# Mutating a helical minibinder against archaeal ribosomal protein eL18

Target, the archaeal large ribosomal subunit protein eL18: MSKKNPRIRKLVKKLKQKSHQEGTKIWKDIAERLEKPRSNYSEVNISKINRHVKEGEDIIVPGKVLGSGRLEKPVNIAALDFSDTAITKIKQADGEHLSIEELIQKNPKGSGITIIG

Starting binder, a 67-residue minibinder: GEEEMEAALMALQRQIYDYKKELRFDAENGLISEKEYREWDAFIRELEAIAEAMDREFIRLYLGPED

Folding the sequences together gives this model.
């Protein structure tokens, strides 16, 4: 099995349903990435996020966030998981770390969300 | 160069993340003694110190000073 645990299966289903409900493609795009084998999930460090985002932006990483580098902006980041160092650096930049499920509730239409990964 | 150092740092941080996740699982499921837990925890903390030093050097060399 390609490591699709029950949480990931439930999340994929929720993403597809939300994409249909809201008429937006972003949740479906994330769902399709998470249907791939786990070895293909994104691994993104803090510096990559810092290079590609604007202050106050909502970000989604279809995978995990690792803590190398520097974050200079308050950003809201959703991912499957975060290293402890990543969480610390996000908080130090006055940003927020979220589960993907939490981001869906916060921003159901997916407006202004940038996918990194 | 920058890309090689960034990749090496991410690989180390990935390994630390995996070790911490495995240790947490073993502790939560009673699969590890208190002594074994402390030994693994100490090892992981040594790896974290190395990763922290590499991270600071990476920042200094390629991202500019923190202060």
């Amino acid at each position: 099995m390609s490591k699709k645990n029950p949480r990931i299966r439930k999340l994929v289903k929720k993403l597809k349903q939300k994409s249909h409900q809201e008429g937006t493609k972003i949740w479906k795009d994330i769902a399709e990435r998470l249907e791939k084998p786990r070895s293909n999930y994104s691994e993104v460090n803090i510096s990559k996020i810092n290079r590609h985002v604007k202050e106050g932006e909502d970000i989604i990483v279809p995978g995990k966030v690792l803590g190398s580098g520097r974050l200079e902006k308050p950003v809201n980041i959703a991912a499957l998981d975060f290293s402890d160092t990543a969480i610390t650096k996000i908080k130090q930049a006055d940003g927020e770390h979220l589960s993907i499920e939490e981001l869906i509730q916060k921003n159901p239409k997916g407006s202004g969300i940038t996918i990194i990964g | 160069g920058e890309e090689e150092m960034e990749a090496a740092l991410m690989a180390l941080q990935r390994q630390i993340y995996d070790y911490k996740k495995e240790l947490r699982f073993d502790a939560e499921n009673g699969l590890i003694s208190e002594k074994e837990y402390r030994e693994w925890d100490a090892f992981i903390r040594e790896l974290e110190a190395i990763a922290e030093a590499m991270d600071r050097e990476f920042i200094r060399l390629y991202l500019g000073p923190e202060d």

The site on the target combined strand residues (Glu43 to Asn45, Lys64, Leu66), two loop stretches (Gly67 to Arg70, Asp81 to Ser83) and helical residues (Ser47, Arg51, Asp84, Thr85, Lys89). The binder faced it with two helices and a C-terminal loop.

Nothing here was measured: every structure and every effect on binding was computed. Each mutant was compared with the template, meaning the best design up to that point.

## M10I

The predicted verdict on M10I was a loss. Met10, in binder helix 1, had lain against the target's Glu43, Val44 and Asn45, and with isoleucine the binder could not be placed reliably. Isoleucine is also hydrophobic, but it is shorter and branches near the backbone, so it may have lacked the reach to follow this strand.

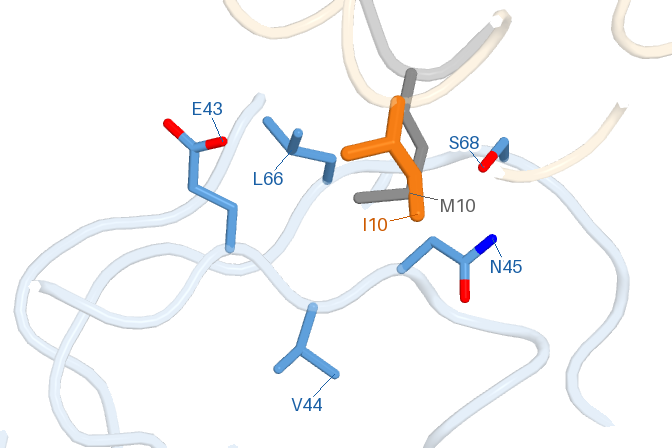
M10I beside target Glu43, Val44 and Asn45, with the old side chain gray, the new one orange and target residues blue. Each close-up shows one of several predicted models, with close polar atoms joined by dashes; a bond that most other predictions lack is treated as absent in the text.

## F58Y

F58Y was likely a wash. Phe58, in binder helix 2, rested against the target's Gly69, and tyrosine did the same. The added hydroxyl found no partner on the target, and the template kept phenylalanine.

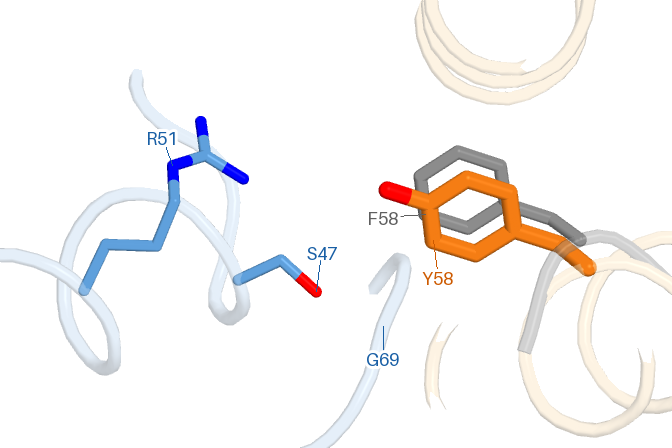
F58Y with target Ser47, Arg51 and Gly69.

## E6M

E6M was predicted to lower affinity. Glu6, in binder helix 1, had hydrogen-bonded to the target's Asn45 and formed a salt bridge with its Arg51. Methionine has similar length but no carboxylate, which probably explains the setback and the uncertain binding mode.

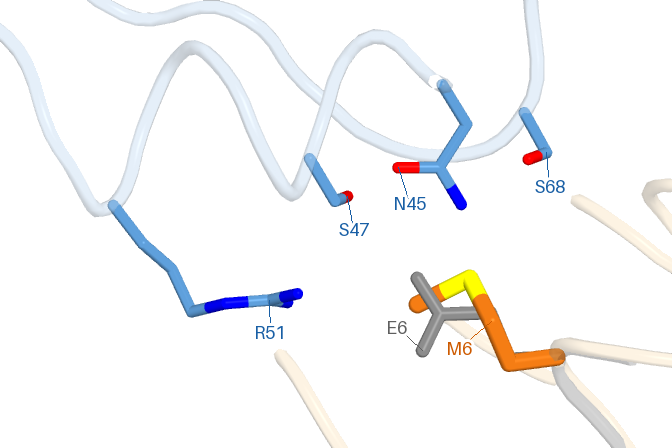
E6M, laid onto the earlier design's pose, near target Asn45 and Arg51.

## A51F

With A51F, the binder likely ranked above the template. Ala51, in binder helix 2, had made no consistent contact, whereas the phenylalanine ring reached the target's Ser68. The binder's Gln13 also changed partners, giving up Ser68 for hydrogen bonds to the target's Gly67 backbone and Ser83. The ring probably filled vacant space beside the loop, though the rearrangement may have contributed too. A51F was carried forward.

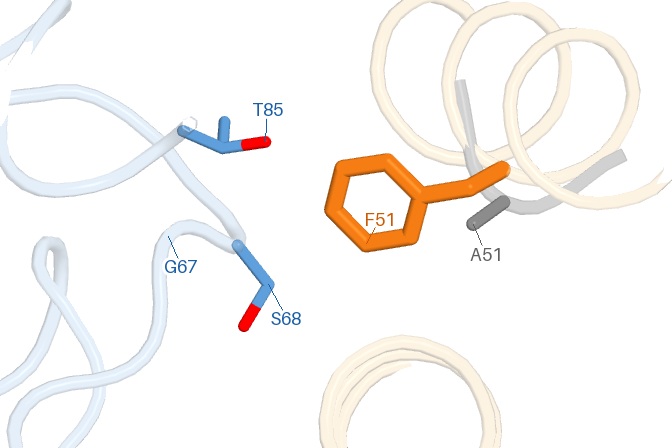
A51F with target Gly67, Ser68 and Thr85.

## L63D

For L63D, the computed verdict was a large loss. Leu63, in binder helix 2, had leaned on the target's Arg70 and hydrogen-bonded to it through the binder backbone. An aspartate next to an arginine sounds attractive, but no dependable pose emerged. Arginine also has a hydrocarbon stem, and leucine was presumably better suited to lying along it.

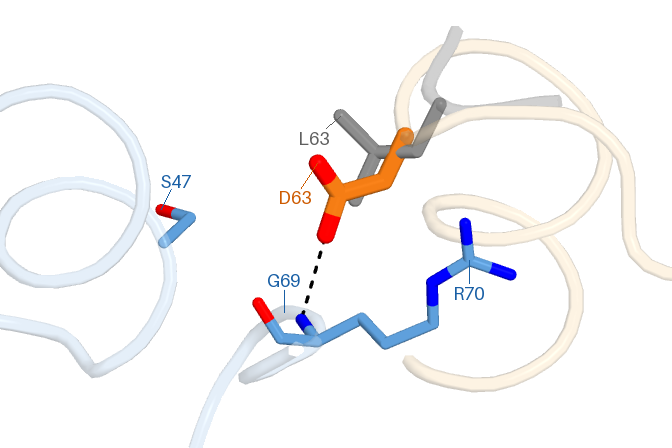
L63D with target Ser47, Gly69 and Arg70.

## F58D

F58D was likely a major setback. In this template the binder's Phe58 only grazed the target's Ser47 and Gly69, yet aspartate left the docking unresolved. Such light contacts do not explain the size of the effect. Since tyrosine had been tolerated, an aromatic ring here may have supported the binder's own fold.

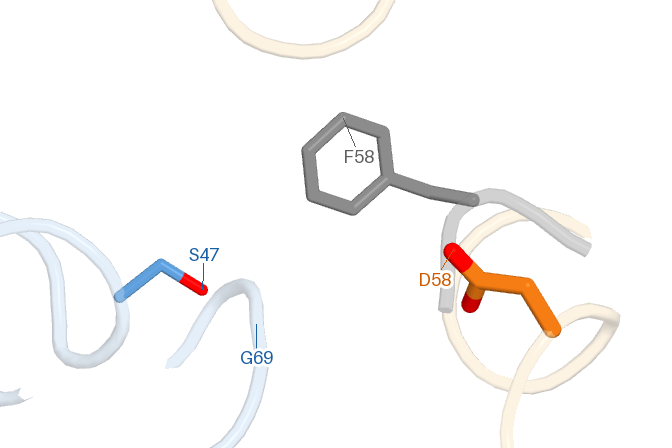
F58D, laid onto the earlier design's pose, near target Ser47 and Gly69.

## M10D

M10D came out as strongly affinity-lowering in the prediction, with no well-defined complex. The binder's Met10 had covered the target's Glu43 and Asn45. Aspartate shortened the side chain and would have brought a negative charge toward Glu43, which may be why it fared even worse than isoleucine.

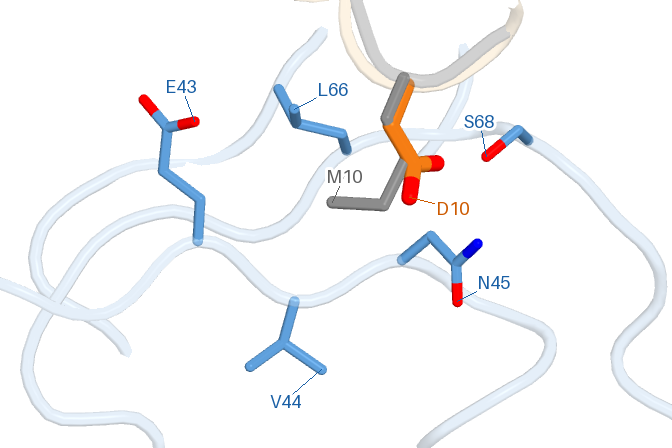
M10D, laid onto the earlier design's pose, beside target Glu43, Val44 and Asn45.

## K20I

With K20I, the binder likely fell far below the template. Lys20, in binder helix 1, had formed a salt bridge with the target's Asp84. Isoleucine offers an acid no such pairing, and the mutant's placement became doubtful, suggesting that this charge pair helped locate the helix.

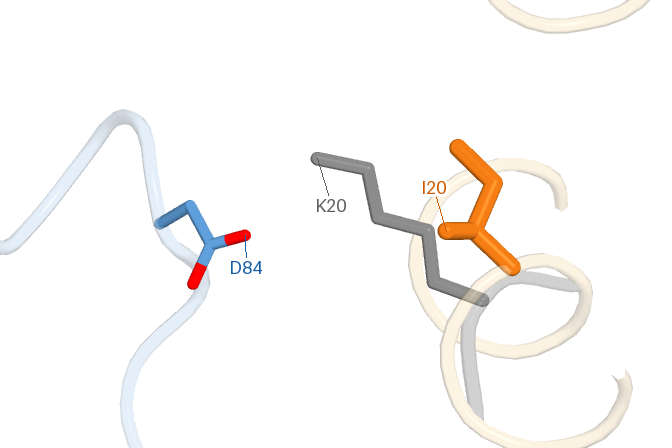
K20I, laid onto the earlier design's pose, near target Asp84.

## Y17T

Y17T drew a predicted verdict of a loss. Tyr17, in binder helix 1, had spread over the target's Lys64, Asp81 and Ser83 and hydrogen-bonded to Asp81. Threonine gave no trustworthy pose. It has a hydroxyl too, but was probably too short to cover this patch, and it is a fairly poor helix former.

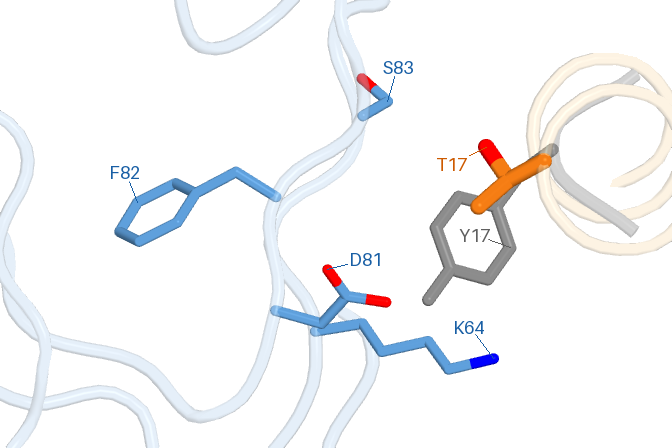
Y17T with target Lys64, Asp81, Phe82 and Ser83.

## F51M

F51M was likely a severe setback. The binder's Phe51 had sat against the target's Ser68, and with methionine the model settled on no clear arrangement. Hydrophobicity alone was apparently insufficient, as a flexible chain lacks the broad, rigid face of a ring.

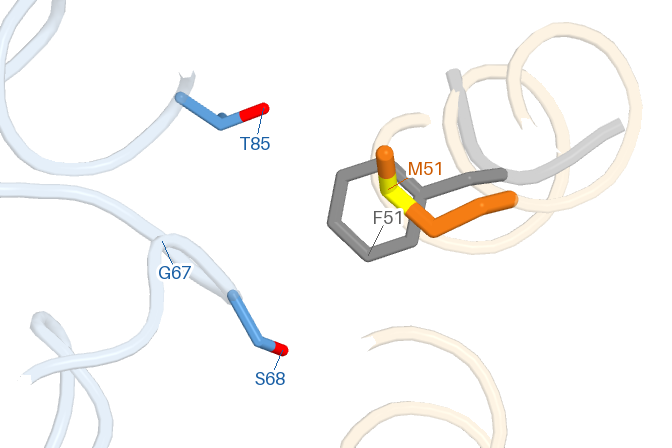
F51M with target Gly67, Ser68 and Thr85.

## Y17M

Y17M was predicted to enhance affinity. Methionine kept the binder's contact with the target's Asp81 and Ser83, while giving up tyrosine's contact with Lys64 and hydrogen bond to Asp81. Set beside the threonine result, this suggested that reach mattered more than a hydroxyl.

Elsewhere, the binder's Met10 gained contact with the target's Leu66. Several other shifts looked unfavorable: binder Gln13 left target Leu66, binder Ile59 left target Arg70, and binder Glu6 lost its salt bridge to target Arg51. The binder's Lys21 and Glu48 also came near like charges, the target's Lys64 and Asp84 respectively. The contacts therefore only partly explain the gain. Y17M joined A51F in the template.

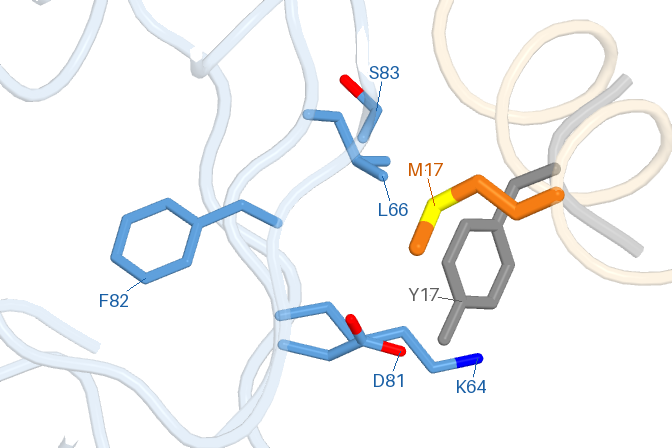
Y17M with target Lys64, Leu66, Asp81 and Ser83.

## F51D

With F51D, the binder likely ranked far below the template. The binder's Phe51 by now touched both Ser68 and Thr85 of the target, and aspartate produced no credible docking. It removed the ring and probably put a charge where it would be partly shielded from water.

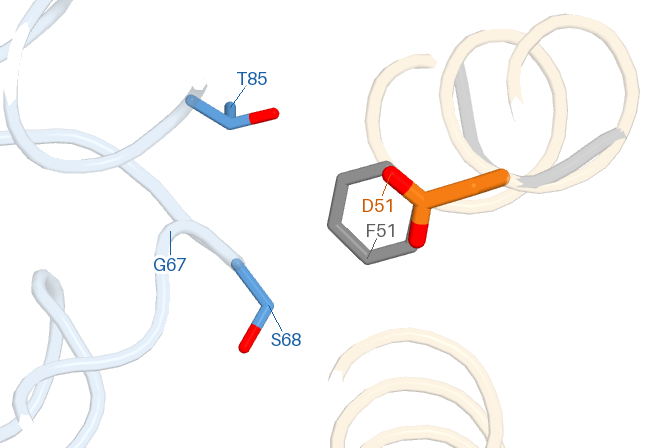
F51D, laid onto the earlier design's pose, near target Gly67, Ser68 and Thr85.

## L9F

The modelled verdict on L9F was a heavy loss. Leu9, in binder helix 1, had nestled against the target's Ser68, and phenylalanine left the pose uncertain. A ring had suited binder position 51 beside the same serine, but here there may have been no room for one.

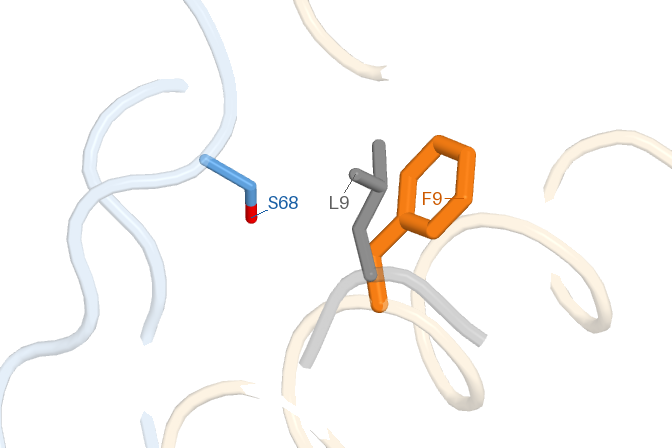
L9F, laid onto the earlier design's pose, beside target Ser68.

## Q13D

Q13D was likely a large improvement. Gln13, in binder helix 1, had hydrogen-bonded to the target's Gly67 backbone, Ser83 and Thr85. Aspartate kept the bonds to Gly67 and Ser83, dropped the one to Thr85 and came against the target's Leu66. The binder's Asp18 also gained a salt bridge with the target's Lys64.

A carboxylate is a strong acceptor for backbone NH groups and serine hydroxyls, and the shorter side chain may have let the helix sit more snugly. Q13D was carried forward with A51F and Y17M.

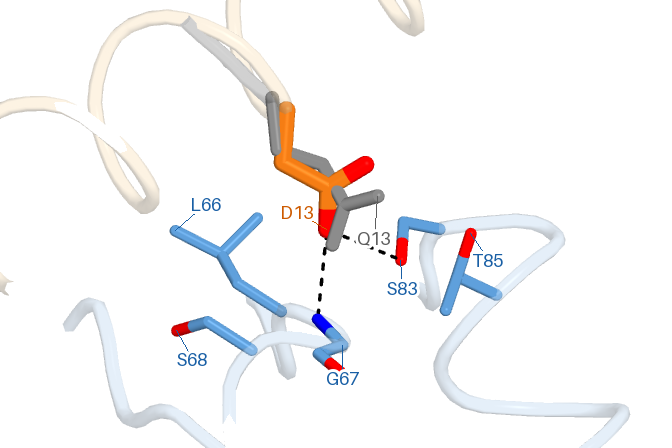
Q13D with target Leu66, Gly67, Ser83 and Thr85.

## F51S

F51S was computed to be sharply affinity-lowering. Serine made no lasting contact where the binder's Phe51 had met the target's Ser68 and Thr85. A new contact between binder Met17 and target Lys64 did not make up for it. Together with alanine, methionine and aspartate, serine pointed to a need for a large, flat side chain here.

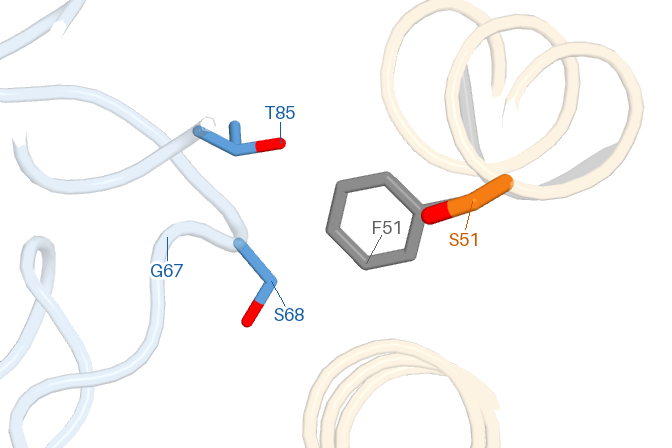
F51S with target Gly67, Ser68 and Thr85.

## D55I

With D55I, the binder likely dropped far beneath the template. Asp55, in binder helix 2, had hydrogen-bonded to the backbone of the target's Gly69 and formed a salt bridge with its Lys89. An isoleucine side chain can do neither, which plausibly explains why no convincing complex was found.

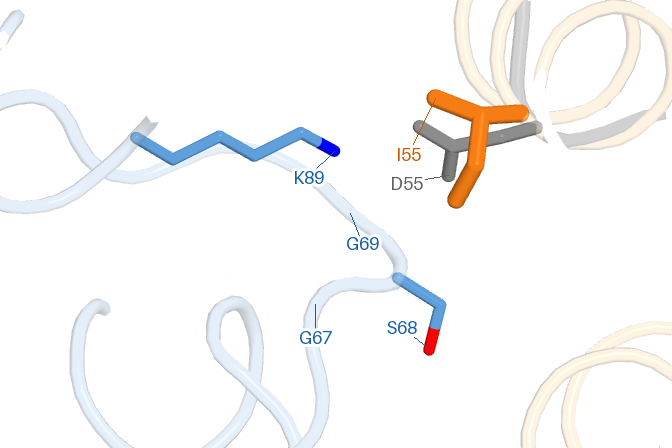
D55I, laid onto the earlier design's pose, near target Gly69 and Lys89.

## K21R

The predicted verdict on K21R was a large loss. In this template Lys21, in binder helix 1, formed a salt bridge with the target's Asp81. Arginine kept the charge, yet the binder could not be positioned with confidence. The contacts do not account for this, although the bulkier guanidinium may have fitted poorly near the target's Lys64.

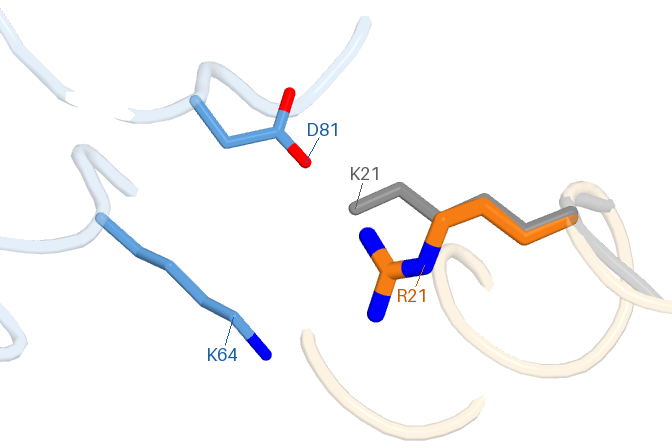
K21R, laid onto the earlier design's pose, near target Lys64 and Asp81.

## D18E

D18E likely made no real difference. Asp18, in binder helix 1, paired with the target's Lys64, and glutamate preserved that salt bridge. The flexible lysine could presumably accommodate either length of acid. The template kept aspartate.

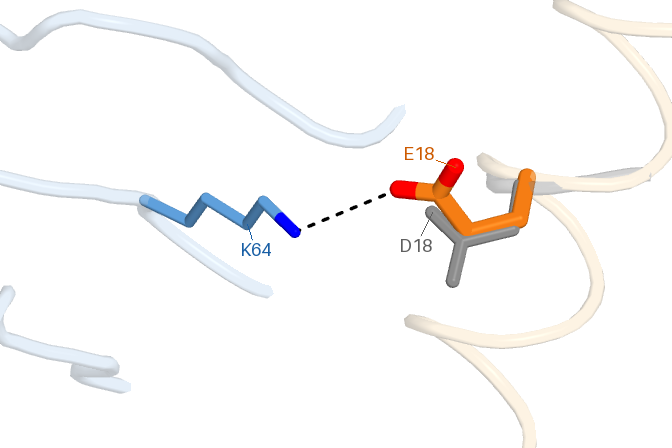
D18E with target Lys64.

## The final design

The best design overall carried A51F, Y17M and Q13D. It was predicted to bind far better than the starting design, and its interface was modelled with confidence.

Final binder: GEEEMEAALMALDRQIMDYKKELRFDAENGLISEKEYREWDAFIRELEAIFEAMDREFIRLYLGPED

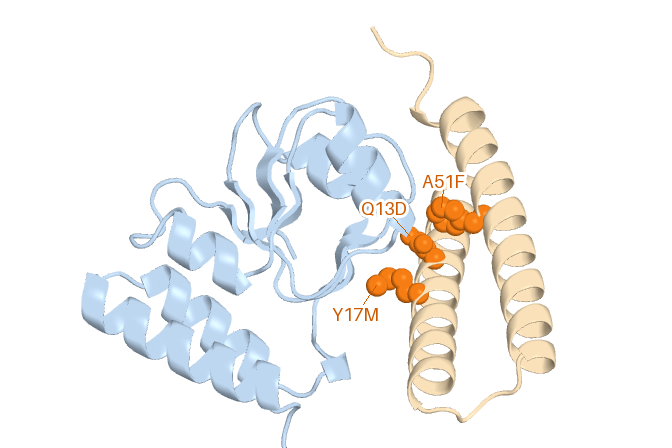
The whole final complex, with the target pale blue, the binder pale orange and the side chains that differ from the start as orange spheres.

## What this target wants from a binder

The predictions favored a close fit around the target's Gly67 to Arg70 loop. On the binder, that meant aspartate at 13 to bond with the target's Gly67 backbone and Ser83, and aspartate at 55 for its Gly69 backbone and Lys89. It also meant phenylalanine at 51 over the target's Ser68 and Thr85, leucine at 9 beside Ser68, and leucine at 63 along Arg70.

Long, flexible methionines were favored at binder position 10, over the target's Glu43 to Asn45 and Leu66, and at 17, over its Asp81 to Ser83. Among the other polar contacts, the predictions favored binder Glu6 by target Asn45, and binder Lys20 and Lys21 opposite target Asp84 and Asp81. Either acid served at binder position 18, facing target Lys64, and either phenylalanine or tyrosine served at 58.

The changes to avoid, by these predictions, were aspartate at binder positions 10, 51, 58 or 63, and hydrophobic replacements for the charges at 6, 20 and 55. Short branched side chains at 10 or 17, a ring at 9, arginine at 21, and small or flexible substitutes for the ring at 51 were also disfavored.